The target is a methylated-DNA-protein-cysteine methyltransferase-like protein from Gammaproteobacteria.

Target sequence: MTATFNDQVYSILSQIPAGSVTSYGEIAKLAGYPSHARQVARVLKNLPKDTKLPWHRVLNSRHHIALPIDSPSGQQQRQRLLDEGAQIVGVRVSFPSSSSRLS

Starting nanobody, numbered sequentially along the chain: EVQLVESGGGVVQPGGSLRLSCAASGSTFSDYFTYWYRQAAGIERELIATIFRGGFTTYVDSVKGRFTISRDNSENTMYLQMNSLRAEDTGLYYCAASQFIGLSGIAYWGQGTLVTVSS

In silico complex, binder last:
Amino acid sequence: MTATFNDQVYSILSQIPAGSVTSYGEIAKLAGYPSHARQVARVLKNLPKDTKLPWHRVLNSRHHIALPIDSPSGQQQRQRLLDEGAQIVGVRVSFPSSSSRLS
Amino acid sequence: EVQLVESGGGVVQPGGSLRLSCAASGSTFSDYFTYWYRQAAGIERELIATIFRGGFTTYVDSVKGRFTISRDNSENTMYLQMNSLRAEDTGLYYCAASQFIGLSGIAYWGQGTLVTVSS
């Protein structure tokens, strides 16, 4: 994928607030490349270790953490989501309906 | 409540142009992510263009270079300028808005405006 696709993914990713999650496929769709969920995952995998982009808020379409549960990144994702108020059962992530969201 | 009303659809020849409008009431567009979708007969609704809260825009490849999404916050109106129209652009065009991106989905939809590209 080109530098323009990466920049679009970064811009979209930066707009996901704490207490919200999205999917690789949703980011791909919003970037204008609806079939490119795998390429979004690759962009996120290649982020610098000290990034401030909220990669941990990205799940698969079933609301699961896609990273291996025993990997350092998978454990970090789990912990950051828990710190933001998520409930996690196995790999499935949810936010209670009364958590920080007001419409 | 936000209400969205599309207008500007019609019949146009291939190579022609149309400008669609989406007027919002009940809230201001500037606080929302806003979208154009289209739906051809027998096909599911397709996202074609997005304006993000900060003004960043994205398009699907099939409309890049031909369509321009824009928003006039003083008029609380979003536009889709469609140039170089093709028969495959025929369909019902919807505007949509959401307060958040991600899995929360689209909060508001317009009724749609019909675009027919035919000779």

Every effect reported here rests on a model's scoring of a predicted interface, so structures and outcomes alike were computed, not measured.

## Step 1: Across the binding loops

Changing the binder's phenylalanine 33 to proline, phenylalanine 56 to leucine, glutamine 99 to arginine and glycine 102 to serine left computed binding about level. Positions 33 and 99 let go of target Gln15 and Ser103, and Leu56 only grazed target Gln8 and Ser11, suggesting those contacts were dispensable. The starting design remained the parent, the best so far and the base for further changes.

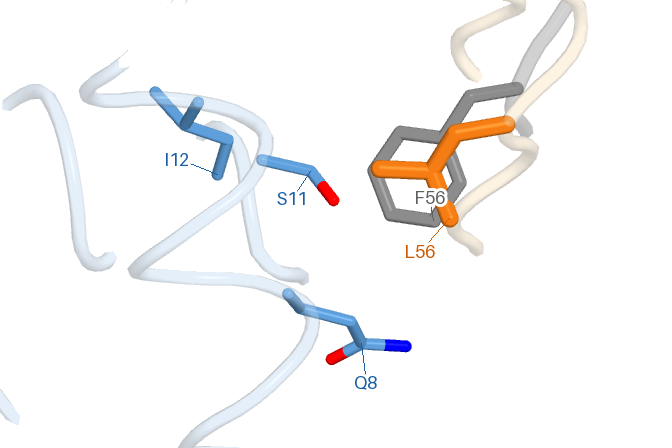
Phenylalanine 56 to leucine, with the old side chain gray, the new one orange, and target Gln8, Ser11 and Ile12 blue. Only one of the repeated predictions is pictured each time, with dashes for its possible hydrogen bonds; a bond that most other predictions lack is treated as absent in the text.

## Step 2: A pair in CDR2

Glycine 54 to asparagine with phenylalanine 56 to leucine scored about the same as the parent and was not kept. Asn54 hydrogen-bonded to target Ser11 and Gln15, while Leu56 again gave up the ring's packing. Gain and loss may have cancelled.

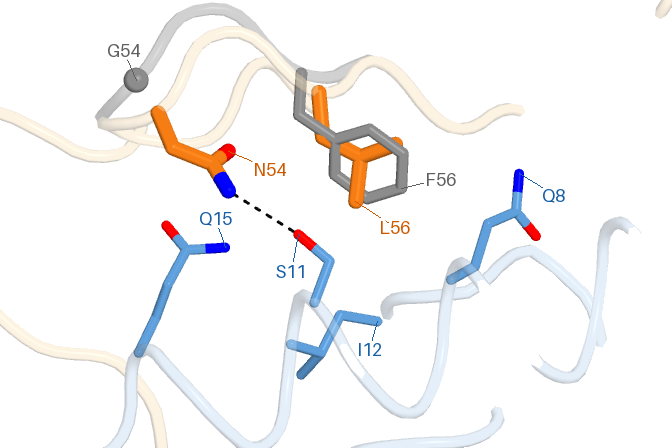
Phenylalanine 56 to leucine and glycine 54 to asparagine, near target Ser11 and Gln15.

## Step 3: Neighbors in CDR3

With phenylalanine 100 to threonine and isoleucine 101 to tryptophan, the design came out ahead in the prediction and became the parent. Trp101 kept isoleucine's contacts with target Ile12, Gln15, Ile16 and Leu30, took over Pro17 from binder position 100, and hydrogen-bonded to target Thr22 and Glu26. Binder Asp61 also gained hydrogen bonds to target Gly32 and Tyr33. The broad ring plausibly suited this largely nonpolar patch, though neither change was tested alone.

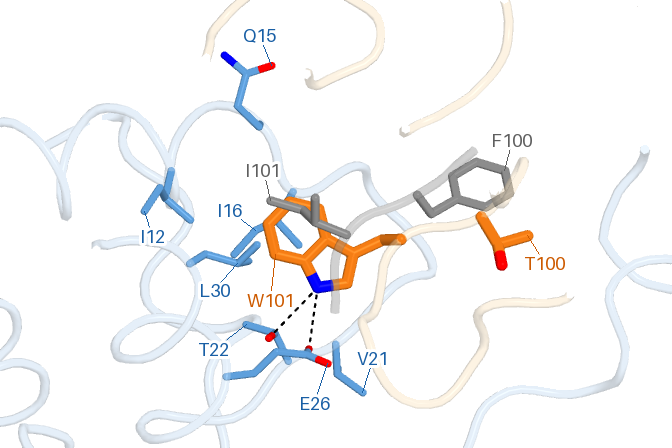
Isoleucine 101 to tryptophan and phenylalanine 100 to threonine, near target Ile16, Thr22 and Glu26.

## Step 4: Three leucines and an asparagine

Phenylalanine 29 to leucine, threonine 34 to asparagine, phenylalanine 56 to leucine and tryptophan 101 to leucine sent computed binding sharply down. The model could not place the binder reliably. Trp101 had made extensive contacts, while Phe29 and Thr34 had no lasting ones but may have supported the shape of CDR1.

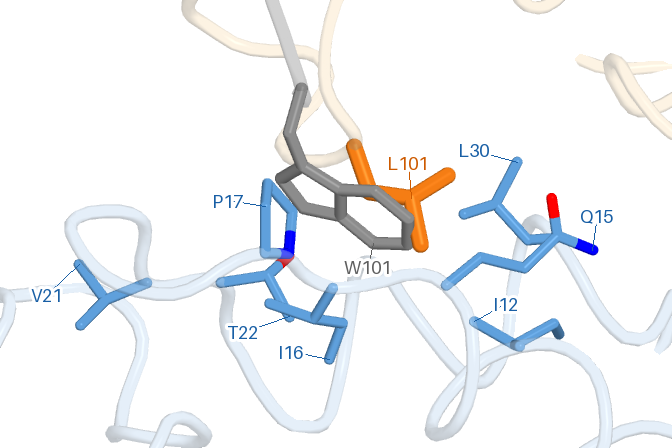
Tryptophan 101 to leucine, near target Ile12, Ile16 and Leu30.

## Step 5: Positions 33, 57, 101 and 102

Phenylalanine 33 to proline, threonine 57 to lysine, tryptophan 101 to leucine and glycine 102 to serine made a poorer predicted binder. Leu101 retained only target Ile12 and Gln15, and binder Asp61 lost its hydrogen bonds. New contacts elsewhere, including binder Tyr35 against target Leu30, apparently did not compensate.

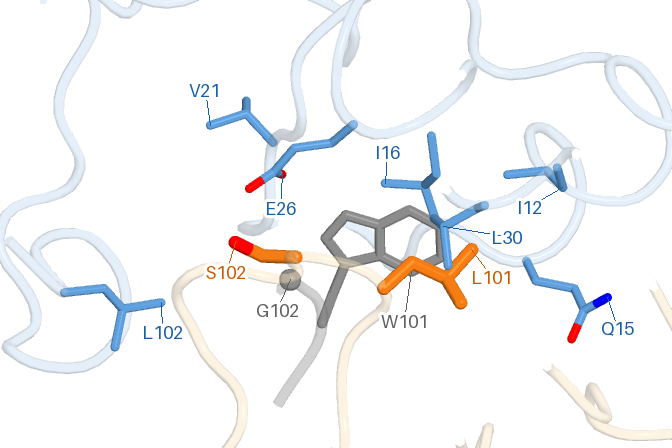
Tryptophan 101 to leucine and glycine 102 to serine, near target Ile12, Gln15 and Glu26.

## Step 6: An amide and a proline

The predicted effect of glycine 54 to asparagine with glutamine 99 to proline was positive, and both were carried forward. Asn54 hydrogen-bonded to target Gln15, a natural pairing of amides, where glycine had made no lasting contact. Position 99 stayed off the target, although proline may have stiffened CDR3. Either change could have contributed.

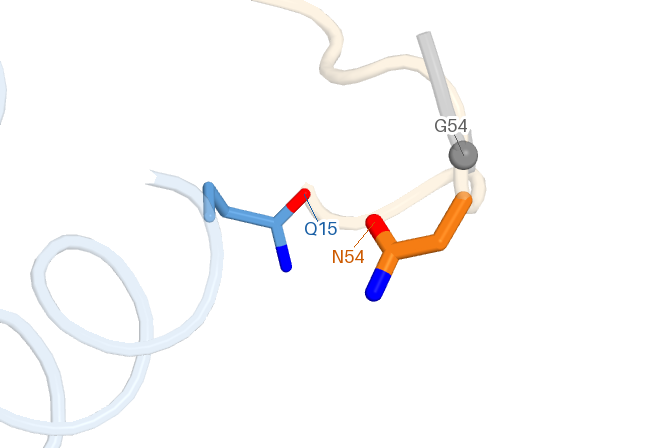
Glycine 54 to asparagine, beside target Gln15.

## Step 7: Two serines

Threonine 34 to serine with glycine 102 to serine scored far below the parent. Binder Trp101 lost its hydrogen bond to target Glu26, but contacts at the changed positions stayed as they were and explain little. Step 4 had also replaced Thr34, hinting at a structural role for it.

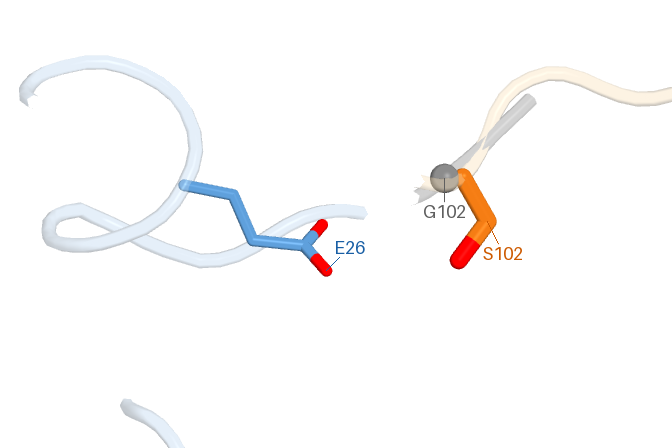
Glycine 102 to serine, beside target Glu26.

## Step 8: Positions 101 and 107

After tryptophan 101 to leucine and alanine 107 to proline, computed binding went down steeply. Leu101 held only target Ile12 and Leu30, without tryptophan's hydrogen bonds. Position 107 did not engage the target before or after, but proline's restricted backbone could have distorted the loop.

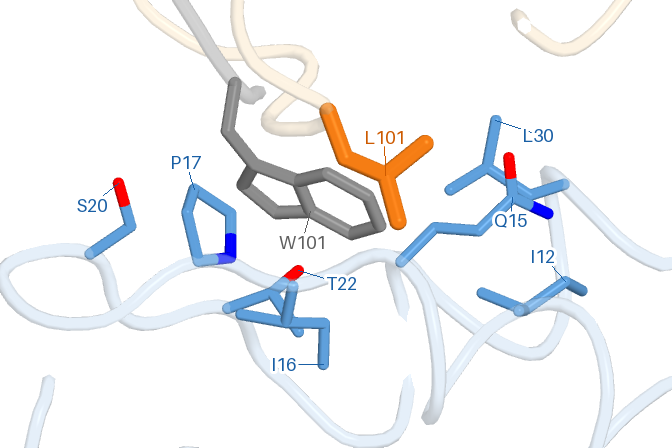
Tryptophan 101 to leucine, near target Ile12, Thr22 and Leu30.

## Step 9: Polar and charged side chains

Phenylalanine 52 to histidine, arginine 53 to lysine, threonine 58 to aspartate and leucine 103 to lysine came out far behind in the prediction. No dependable pose emerged. In the parent, Phe52 and Thr58 lay against target Ile12, and Leu103 against target Glu26, Lys29 and Leu30. Burying more polar groups beside Ile12 and Leu30 was probably costly.

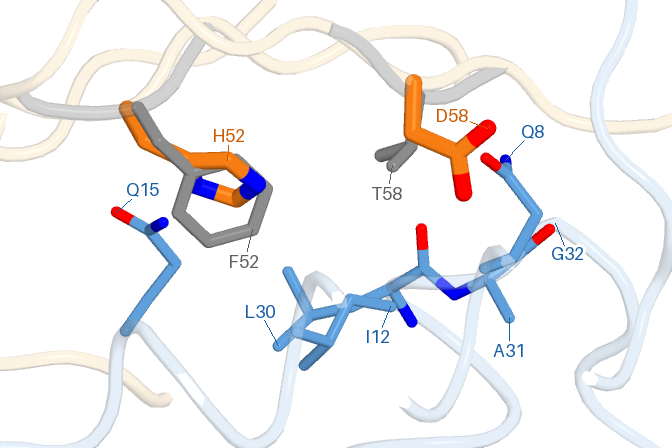
Phenylalanine 52 to histidine and threonine 58 to aspartate, overlaid on the parent's pose near target Ile12 and Leu30.

## Step 10: Positions 101 and 102

Tryptophan 101 to leucine with glycine 102 to serine was about neutral in the prediction, so the parent stayed. This time Leu101 nestled against target Gln15, Ile16 and Leu30, and its backbone hydrogen-bonded to Thr22. Binder Phe33, Tyr35 and Leu47 gained packing with target Gln15, Leu30 and Lys29, respectively, perhaps making up for the missing ring. The earlier losses with Leu101 therefore seem to have depended on its surroundings.

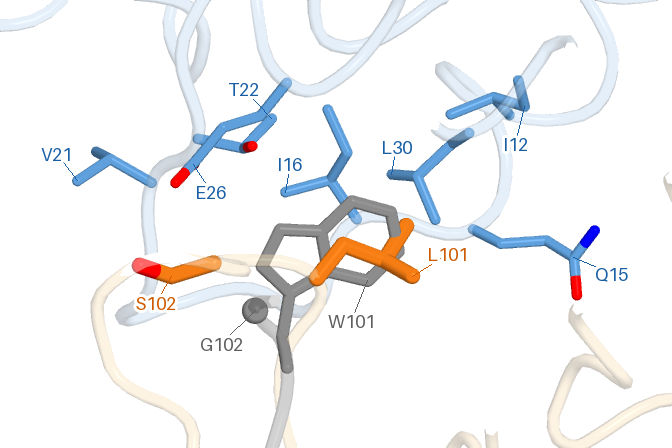
Tryptophan 101 to leucine and glycine 102 to serine, near target Ile16, Thr22 and Leu30.

## Step 11: The same pair with 28 and 56

Threonine 28 to alanine, phenylalanine 56 to leucine, tryptophan 101 to leucine and glycine 102 to serine gave a better predicted binder, and all four entered the parent. Leu101 made the same contacts as in step 10, which differed only in lacking Ala28 and Leu56. Yet Ala28 did not engage the target, and Leu56 merely brushed it where phenylalanine had packed against target Gln8 and Ser11. The contacts leave this gain unexplained.

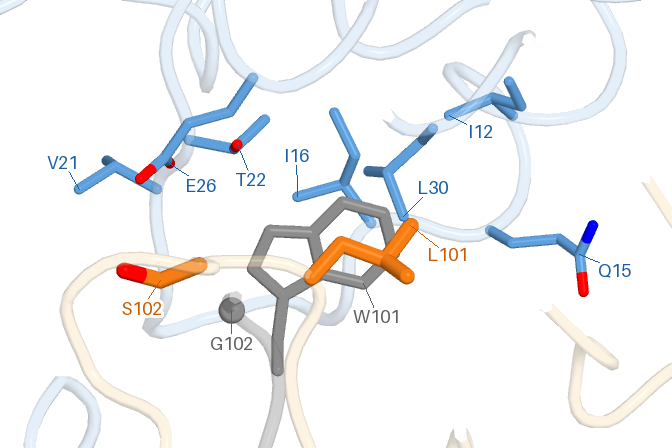
Tryptophan 101 to leucine and glycine 102 to serine, near target Gln15, Thr22 and Glu26.

## Step 12: Two aromatic positions

Phenylalanine 52 to methionine with tyrosine 108 to leucine had a strongly negative predicted effect. Met52 still reached target Ile12 and Gln15 but lost Leu30, and binder Leu101 lost its backbone bond to target Thr22. With position 108 off the interface, the likelier cause was a flexible chain filling the space less well than a flat ring.

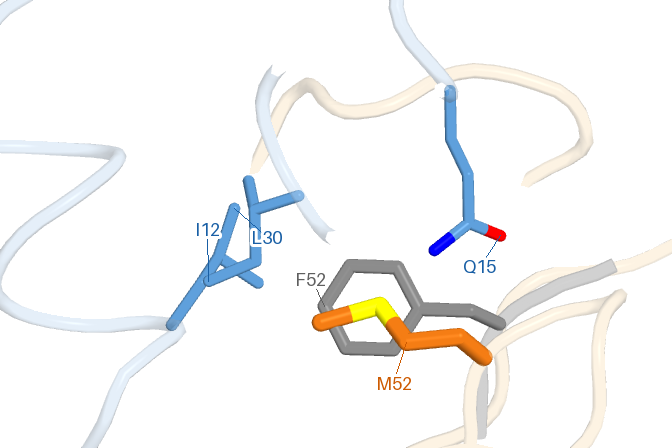
Phenylalanine 52 to methionine, near target Ile12, Gln15 and Leu30.

## Step 13: Two tyrosines

Tyrosine 59 to glutamine and tyrosine 108 to aspartate hardly moved computed binding and were not kept. Position 59 only skimmed target Gly32 afterward, and 108 remained out of contact. This tolerance pointed further toward position 52 as the cause of the loss in step 12.

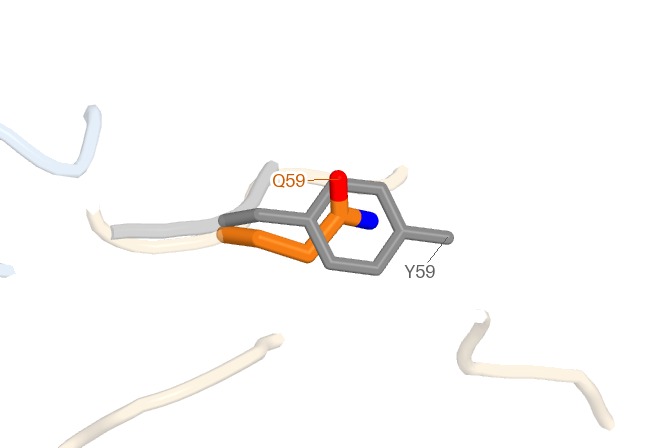
Tyrosine 59 to glutamine, with no target residue near enough to draw.

## Step 14: Positions 33, 52, 101 and 107

Phenylalanine 33 to alanine, phenylalanine 52 to leucine, leucine 101 to arginine and alanine 107 to glutamine produced a much poorer predicted binder. Its placement was uncertain. Phe33, Phe52 and Leu101 had all pressed against target Gln15, so removing both rings and adding a charge near target Ile16 and Leu30 probably dismantled the core.

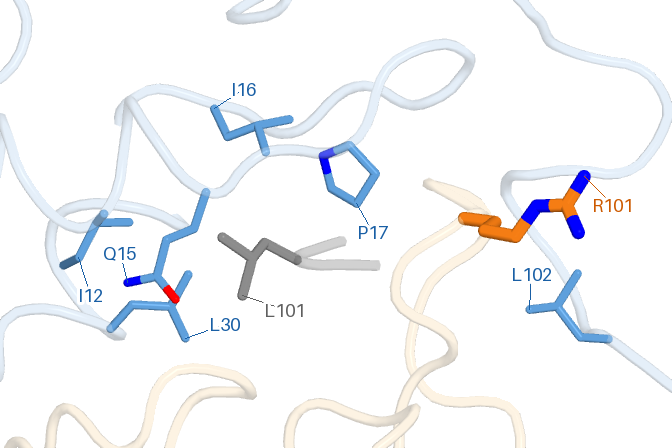
Leucine 101 to arginine, overlaid on the parent's pose near target Ile16 and Leu30.

## Step 15: Hydroxyl groups and a glycine

Threonine 58 to valine, serine 104 to glycine, glycine 105 to alanine and tyrosine 108 to phenylalanine scored far below the parent. The model found no convincing pose. Thr58 had hydrogen-bonded to the backbone of target Leu30, and Ser104 to target Glu26. Valine and glycine lack the necessary hydroxyls, a plausible cause, although Ala105 could also have strained the loop.

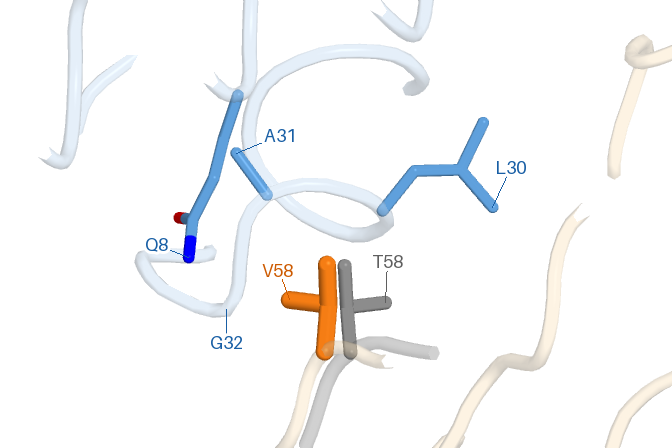
Threonine 58 to valine, near target Leu30 and Ala31.

## Step 16: Neighbors in CDR2

With phenylalanine 52 to histidine and arginine 53 to threonine, computed binding fell heavily. The complex could not be modelled with confidence. Arg53 had only grazed target Gln15, so suspicion falls mainly on histidine, a smaller and more polar ring to set against target Ile12 and Leu30.

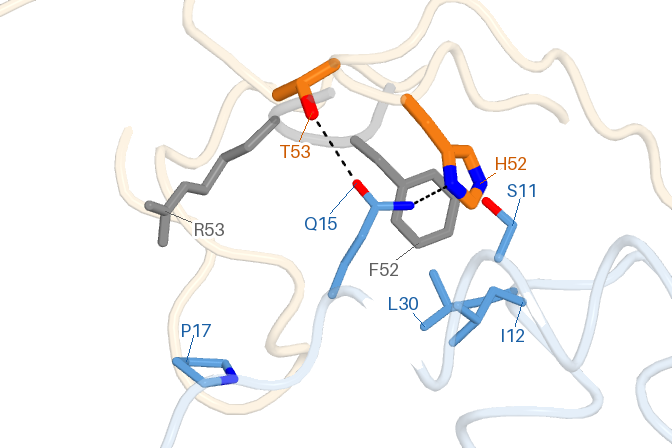
Phenylalanine 52 to histidine and arginine 53 to threonine, near target Ile12, Gln15 and Leu30.

## Step 17: Positions 52, 53, 59 and 108

Phenylalanine 52 to serine, arginine 53 to tryptophan, tyrosine 59 to glutamine and tyrosine 108 to leucine came out far behind in the prediction. Again the pose was unresolved. Since positions 59 and 108 had tolerated changes in step 13, the likelier culprits were Ser52, too small to cover target Ile12 and Leu30, and perhaps the bulky Trp53.

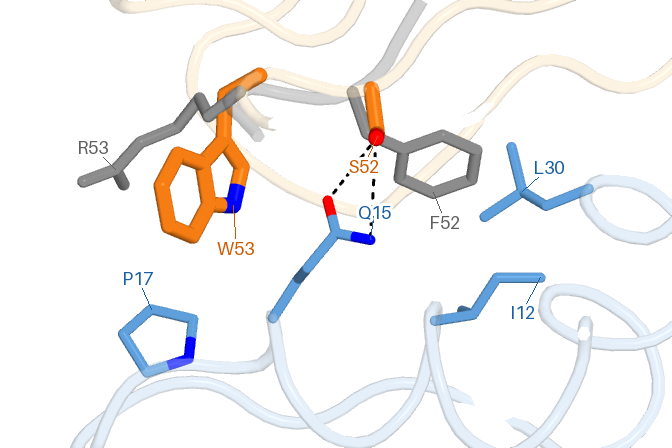
Phenylalanine 52 to serine and arginine 53 to tryptophan, near target Ile12, Gln15 and Leu30.

## What the predictions favor

The best design came from step 11 and was a far better predicted binder than the start. It carried Ala28, Asn54, Leu56, Pro99, Thr100, Leu101 and Ser102.

Final sequence: EVQLVESGGGVVQPGGSLRLSCAASGSAFSDYFTYWYRQAAGIERELIATIFRNGLTTYVDSVKGRFTISRDNSENTMYLQMNSLRAEDTGLYYCAASPTLSLSGIAYWGQGTLVTVSS

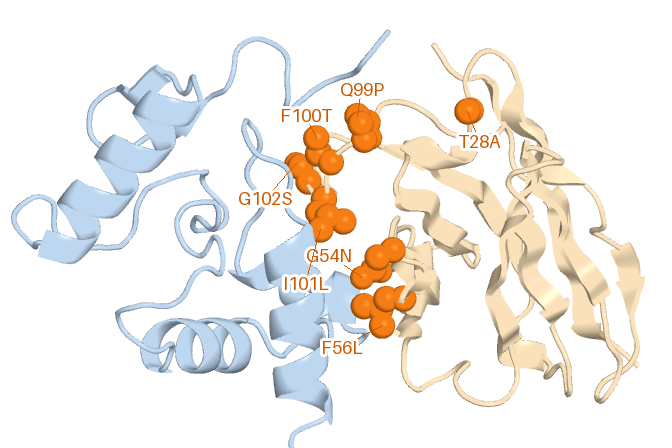
The final complex, with the target pale blue, the binder pale orange and side chains that differ from the start as orange spheres.

The predictions favor a nonpolar core over target Ile12, Ile16 and Leu30, built from binder Phe52, position 101 and Leu103, with Tyr35 and Leu47 alongside. Position 101 suits a sizeable hydrophobic side chain: tryptophan, or leucine in a setting where its backbone can reach target Thr22.

Around that core, they favor small polar side chains that form hydrogen bonds: binder Asn54 to target Gln15, Thr58 to the backbone of target Leu30, and Ser104 to target Glu26. Binder positions 56, 59 and 108 appear more forgiving.

The clearest thing to avoid is replacing binder Phe52, since every variant without it scored far lower. The predictions also caution against charges in the core, removing the hydroxyls at 58 and 104, and changing Thr34 or Ala107, which may support the loops. All of these changes were tested alongside others, so their individual roles remain inferences.